Mutating a minibinder against a heavy-metal chelation domain

The target was a heavy-metal chelation domain-containing protein from Propionimicrobium.

Target sequence: MNRWYLYDELIAGIATDETVREYSVGPSWTYVRTESSIGLAMTQDRPTRPGVCEKSDLVGMPLGEAAELVKSWHSREAAFGMAAINAFYNSPAQSQEIAVGSRVETVADVDSFELYRPELAGKKVAVIGRFPGIEERLDNCELAVIERRPRRGDYPDSACEYLLPEADYVFATGSTFVNRTATRLLELGRNAKFVFVGPSTPLASCLFGHGVFGLCGFVSTDPKSTQLSMRGVGAAKRFGEATMINLRRKK

Starting binder sequence: SDLEKVKKYQEELKKALEKEEKDKEKIDKLQEKIGKISEDNEELQKLHTKFLKNLPNDYYEIRSADD

Predicted starting complex, target first:
Amino acid sequence: MNRWYLYDELIAGIATDETVREYSVGPSWTYVRTESSIGLAMTQDRPTRPGVCEKSDLVGMPLGEAAELVKSWHSREAAFGMAAINAFYNSPAQSQEIAVGSRVETVADVDSFELYRPELAGKKVAVIGRFPGIEERLDNCELAVIERRPRRGDYPDSACEYLLPEADYVFATGSTFVNRTATRLLELGRNAKFVFVGPSTPLASCLFGHGVFGLCGFVSTDPKSTQLSMRGVGAAKRFGEATMINLRRKK
Amino acid sequence: SDLEKVKKYQEELKKALEKEEKDKEKIDKLQEKIGKISEDNEELQKLHTKFLKNLPNDYYEIRSADD
């Protein structure tokens, strides 16, 4: 099995004729907008490898072709590719279809950590990435916070190899899809209920076949409102008209 | 005026984007402030869109078929 198997499966599932209508690479967020949707991905650190795309303007690119750029070691191309993946899966139409005929439920408009907190009592919980106030929000469990740039109390990212195999639950930032650590982290946490959280998270049903317990992602209900918000143009609400969608396995 | 406020925030935004280590939270807040002021003002929206497109692509890149 090649190391790209999650991404190959995500990309292969993009069955659409839509093209990139607008994209932006901002300092915090990268987005791709199509006619019907907008997808987000957290912008990565400054690129250190050359780009693989020869075009200087990616508008008009087929969405499936755009998604393939998630495999680029040029960090701006990778974020663009992940945003393209999310433009497909994190649309209202696609996110609603996931629950059909499956043991997956949808819980909208609720904070993921609030949703899971009752079942975390006394459990070993690993959190990968920085989430605001996480220690106060998950104060009922054995919490380990793992960061690439750890602060006081955090574990370094190398701790994943030792802590994830023993965890009951893992919550990983959706940005792990953008930097391609998601595959290894999911393998390490195979004995845990593994949840991805954040706007970079694809709401893709195929992930439930790879040991995912839950996905918490961002769905825009008005793509142009989200686009305007991301550009700081004519929108007061952060992310525009959008909702947080939790998908998780039924108990 | 709203124009003077937007231009002031744009100058602050440019300075924040020029820093080697970016304060993403500050940048996001500046964009939110500009978005709120320009919410009902198409001329300010066009002004800010033009400002963003004139930035070096290393700081902020926007490409659209809708332009």

All structures were predicted, and whether a mutation strengthened, weakened or preserved binding was decided by computation, not measurement.

We began with Q45Y and S64K in the binder, and computed binding went down sharply. Q45 had rested against target V233 and G234, and S64 had hydrogen-bonded to target E22. Lysine might seem a natural partner for that glutamate, but the variant could not be placed reliably on the target, so the cause remained unclear.

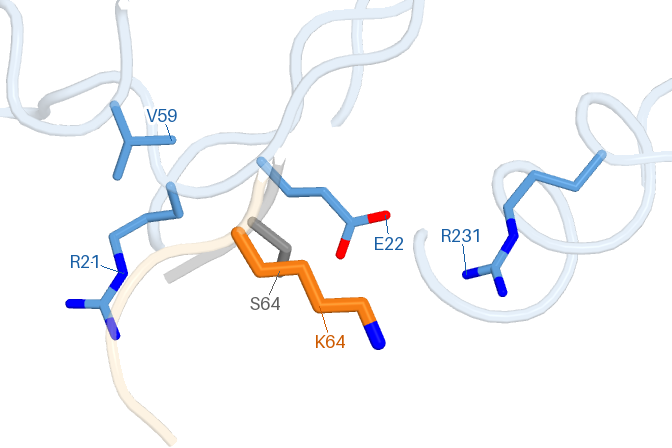
S64K is shown near target R21, E22, V59 and R231, with the old side chain gray, the new one orange and the target blue. Only one of the repeated predictions is pictured each time, with dashes for its possible hydrogen bonds; the text follows the consensus of the predictions, so the two can differ.

Next came G35A, S38V and I62L, which sent computed binding down. Binder G35 and S38 had hydrogen-bonded to the backbone of target G232 and G234, and their replacements only grazed that loop. Valine has no hydroxyl to do serine's job. L62 added contact with target E22, but the starting design remained the parent sequence.

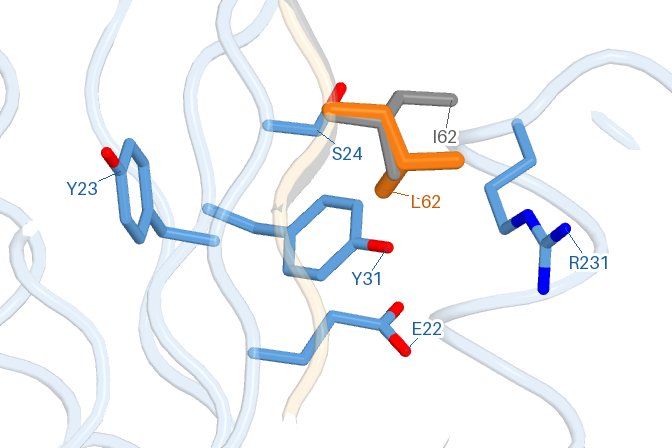
I62L is shown with target E22, Y23, S24, Y31 and R231.

With L52F, D58P and Y59Q, computed binding also went down. Binder L52 had leaned on target R231, while D58 and Y59 lay at the fringe, near target R76. A bulkier ring or a stiffer loop could have interfered, but there was no dependable model of the complex to tell us.

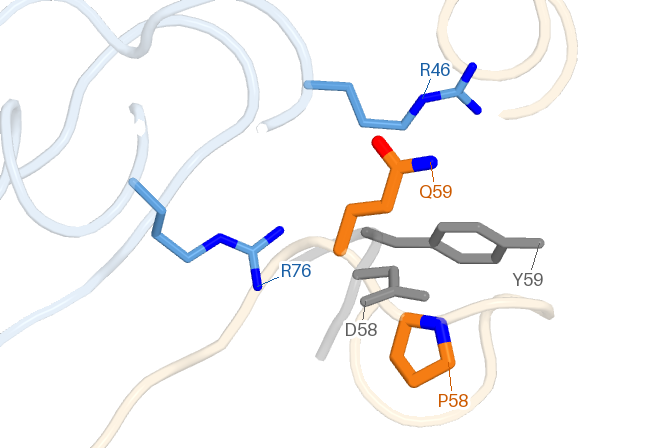
Y59Q and D58P are shown near target R46 and R76.

The single mutation E39D left computed binding about level. The shorter aspartate kept the negative charge and still lay against target G234, so the exact length here apparently mattered little. The parent sequence stayed as it was.

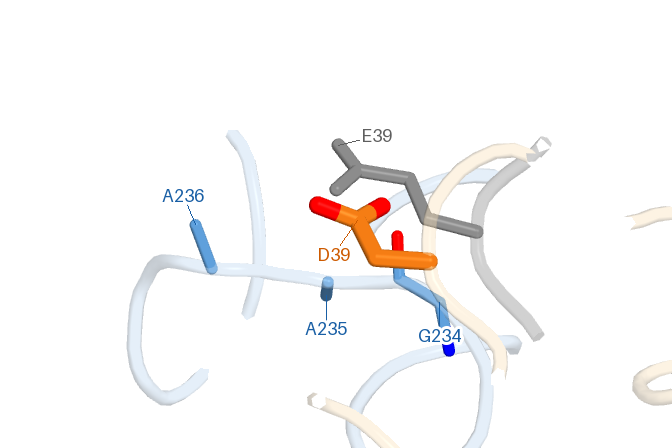
E39D is shown beside target G234, A235 and A236.

We then tried G35T, N57W and I62H, and computed binding went down steeply. The original binder residues had contacted target G232, R76 and R231, respectively. A branched threonine could crowd the close backbone approach that glycine allowed, but with three mutations and no trustworthy complex, that was only a guess.

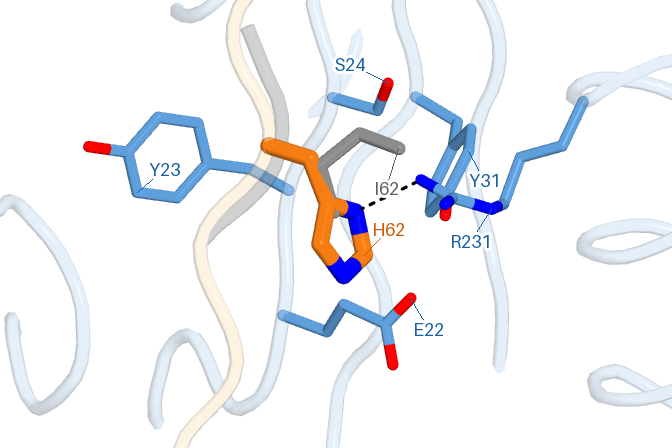
I62H is shown among target E22, Y23, S24, Y31 and R231.

I34L with E39L also took computed binding far down. Binder I34 had only brushed target G232, while E39 had lain against target G234. Removing the charge was perhaps the more drastic change, though the variant's position on the target was too uncertain to explain the loss.

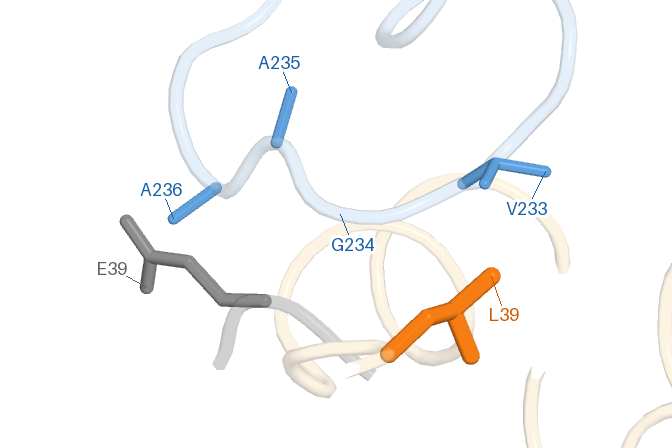
E39L is shown near target V233, G234, A235 and A236, with the variant laid onto the earlier design's pose.

After Q45N and D58E, computed binding was essentially unchanged. Binder N45 kept contact with target V233 and hydrogen-bonded to the backbone of target G234, while the backbone of E58 bonded to target R76. These extra hydrogen bonds brought no net predicted benefit, and we stayed with the starting design.

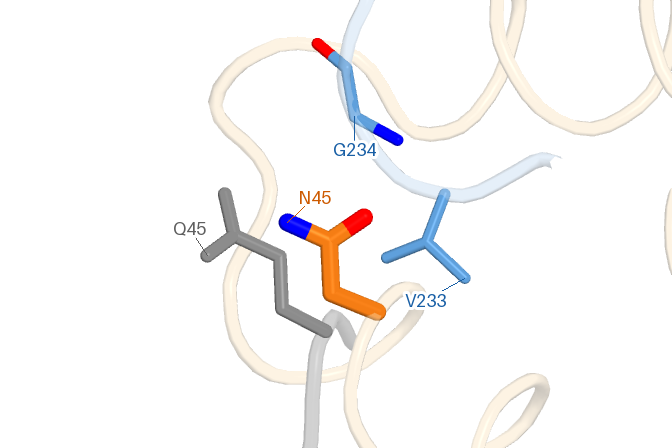
Q45N is shown with target V233 and G234.

The following step was Y60W, and computed binding went up. The binder's tyrosine had lain on target G26 and P27 and hydrogen-bonded to the backbone of target M230. Tryptophan kept the same seat but bonded to target S24 instead. Glycine leaves a backbone exposed, and the broader ring probably covered this patch better. This variant became the parent sequence.

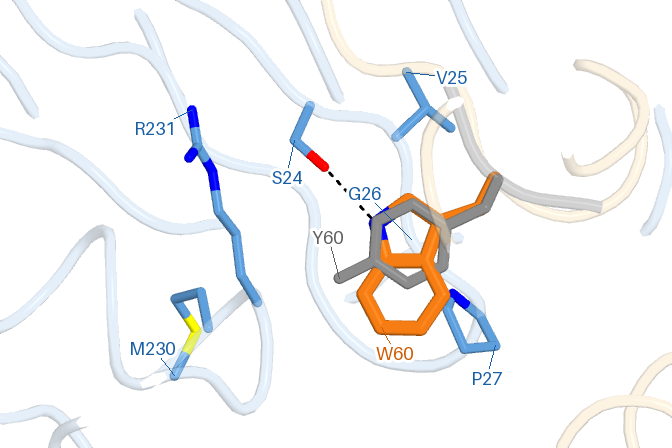
Y60W is shown with target S24, V25, G26, P27, M230 and R231.

On that background we made K24R, D28E and Q31M, and computed binding went up again. Binder residue 24 moved its hydrogen bond from the backbone of target T43 to that of target P27. E28 preserved the bond to target S28, and M31, like the glutamine, made only light contact around target R231. Longer reach at 24 and 28 may have helped, but no mutation could be credited alone. All three were carried forward.

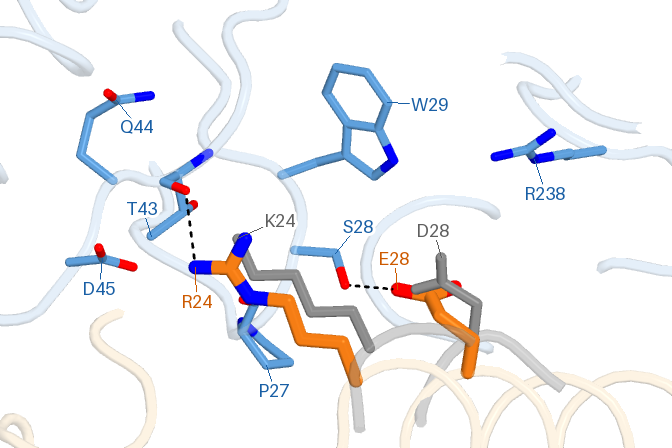
K24R and D28E are shown with target P27, S28, W29, T43, Q44, D45 and R238.

With K22Y alone, computed binding went down. The binder's lysine had had no stable partner, whereas tyrosine settled against target P27 and R46, and the nearby binder backbone gained hydrogen bonds to that arginine. Binder R63 did lose its bond to target S56, but the contacts hardly explained the decline. We kept the lysine.

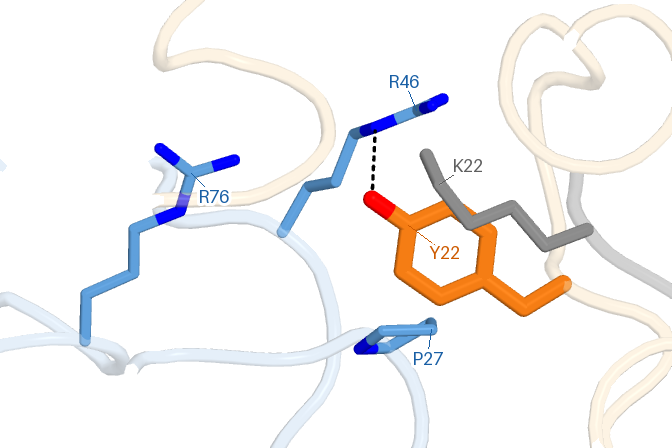
K22Y is shown near target P27, R46 and R76.

R63M and S64E, in the binder's strand, brought computed binding down. M63 kept the backbone pairing with target Y23 but lost the side-chain bond to target S56. E64 gained a salt bridge to target R231, yet put a negative charge beside target E22, where serine had made a hydrogen bond. Repulsion was a plausible cost, as was the loss of binder D66's salt bridges to target R21 and R33.

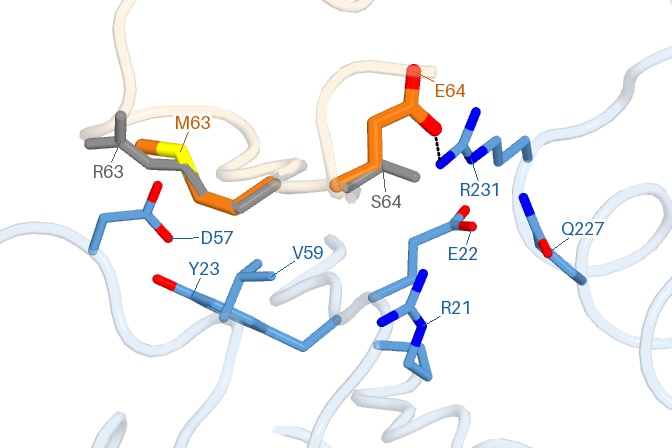
R63M and S64E are shown with target R21, E22, Y23, D57, V59, Q227 and R231.

Computed binding under G35A, E39K and W60Y went down as well. This time binder A35 held on to the backbone bond with target G232, but K39 largely withdrew from target G234 and A236. Y60 returned to target M230, giving up tryptophan's contacts with target S24 and R231. Since tryptophan had won the direct comparison, its removal probably contributed.

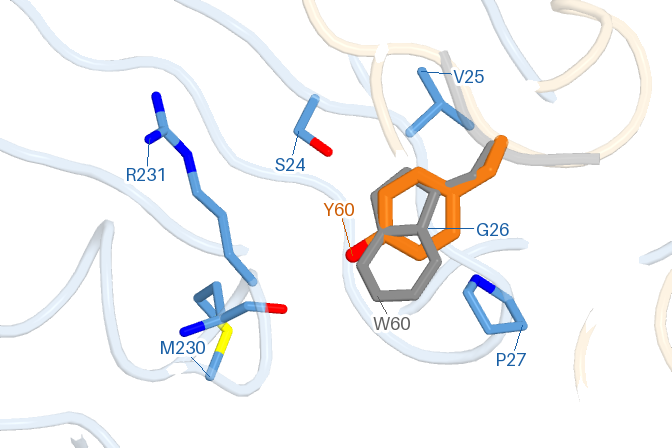
W60Y is shown with target S24, V25, G26, P27, M230 and R231.

We then tested I62L by itself, and computed binding went down. Leucine actually lay more closely against target E22, S24 and R231 than isoleucine had, but binder R63 and D66 lost their bonds to target S56 and R21. Isoleucine branches next to the backbone, which suits a strand, and may have held its neighbors in better position.

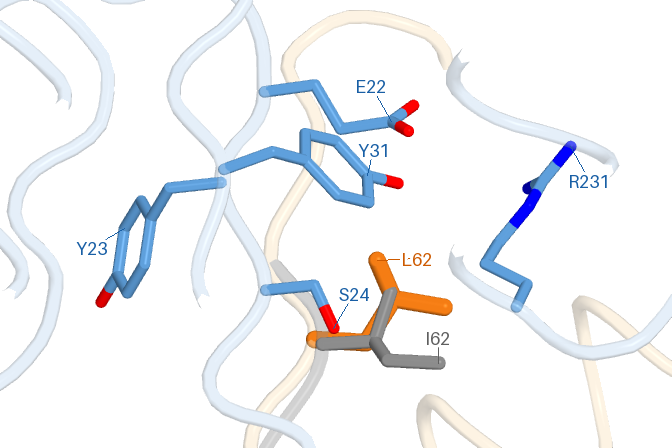
I62L is shown against target E22, Y23, S24, Y31 and R231.

L17E and E39T drove computed binding a long way down. Binder L17 had rested on target P27, and glutamate, a poor match for that nonpolar ring, scarcely reached it. T39 gained a hydrogen bond to the backbone of target A236, but binder H48, W60 and E61 lost theirs to target R231, S24 and Y23. The disturbance was widespread, and either mutation could have caused it.

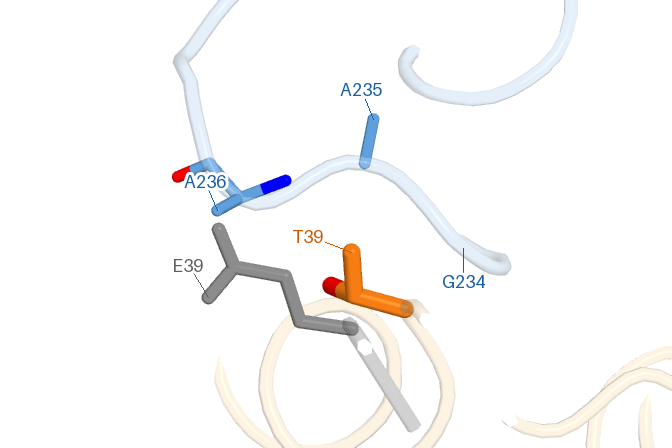
E39T is shown beside target G234, A235 and A236.

With L47F and Y59L, computed binding went up. Neither residue at binder position 47 had a lasting target contact, and position 59 stayed at the margin, near target V25. The contacts offered no clear explanation, though the binder's own packing may have improved. Both mutations entered the parent sequence.

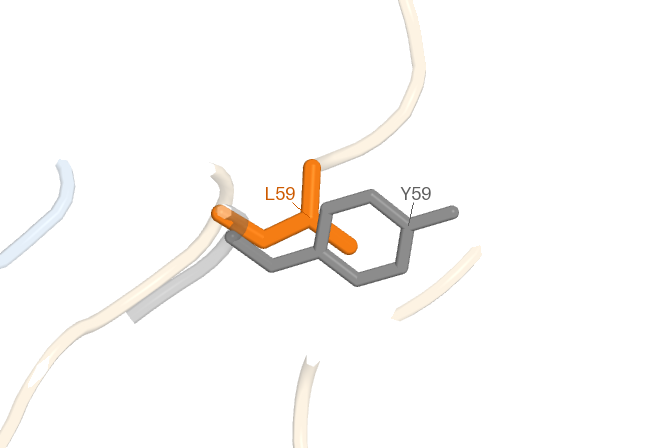
Y59L is shown, with no target residue close enough to be drawn.

Then came L17I, K19E and K22Y, and computed binding went up. Binder I17 kept the nonpolar contact with target P27, and the backbones of I17 and E19 bonded to target R46. Y22 lay on target P27 and hydrogen-bonded to its backbone, while binder R24 gained a salt bridge to target D45. Because K22Y alone had lowered computed binding on an earlier parent sequence, its value seemed to depend on its surroundings, perhaps on removing a positive charge near target R46. We kept all three.

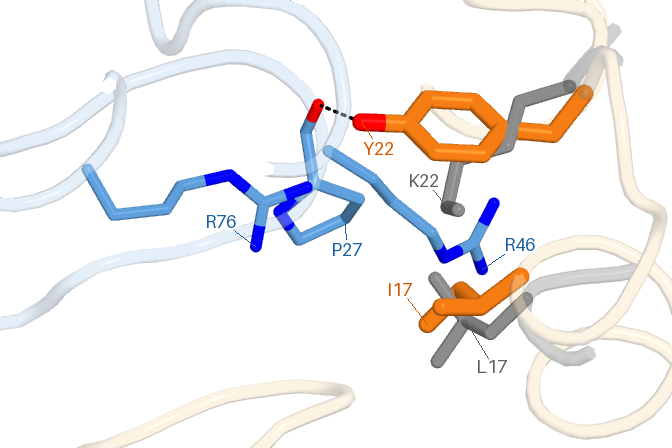
K22Y and L17I are shown with target P27, R46 and R76.

R24H, L59A and E61D sent computed binding down heavily. Binder R24 had bonded to the backbones of target P27, S28 and T43 and paired with target D45, whereas the shorter, mostly neutral histidine reached only target S28. D61 kept its backbone pairing with target V25 but lost glutamate's contacts with target Y23, and A59 remained peripheral. Lost reach at 24 and 61 was the likely problem.

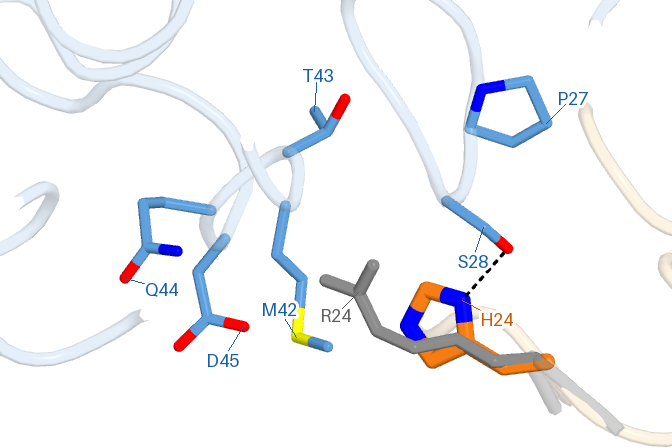
R24H is shown with target P27, S28, M42, T43, Q44 and D45.

The best design overall therefore carried L17I, K19E, K22Y, K24R, D28E, Q31M, L47F, Y59L and Y60W. Its computed binding was far above that of the start, and its interface was predicted with confidence.

Final binder sequence: SDLEKVKKYQEELKKAIEEEEYDREKIEKLMEKIGKISEDNEELQKFHTKFLKNLPNDLWEIRSADD

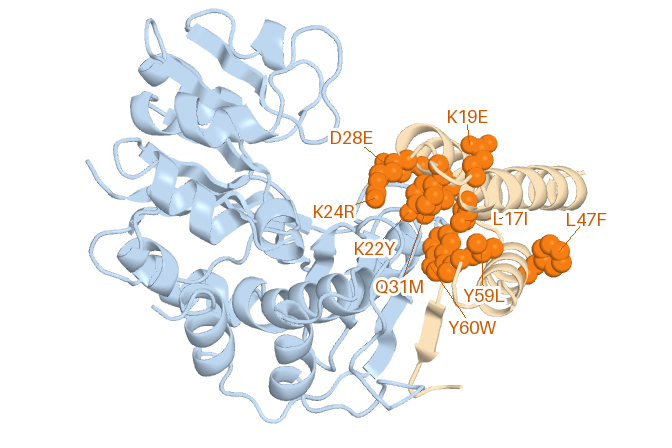
The final complex is shown with the target pale blue, the binder pale orange and the side chains that differ from the start as orange spheres.

So what did this target want? Around target G26 and P27, the predictions favored tryptophan at binder position 60, the one gain traced to a single mutation, with nonpolar residues at 17 and 27. They also favored long charged side chains, with binder R24 reaching target D45 and binder E28 reaching target W29 and R238. Binder Y22 was favored only in the company of other mutations.

Along target R21 to V25, they favored a paired binder strand with a long acid at 61, isoleucine at 62, arginine at 63 and a small polar serine at 64. Against target R231 to A236, they favored keeping binder G35, S38 and an acid at 39, with M31, Q45, H48 and L52 completing the contact.

The changes to avoid, according to the predictions, were leucine at binder position 62 and, less certainly because they came in groups, charge at 17 or 64, a shorter residue at 24, anything larger than glycine at 35 and loss of the acid at 39.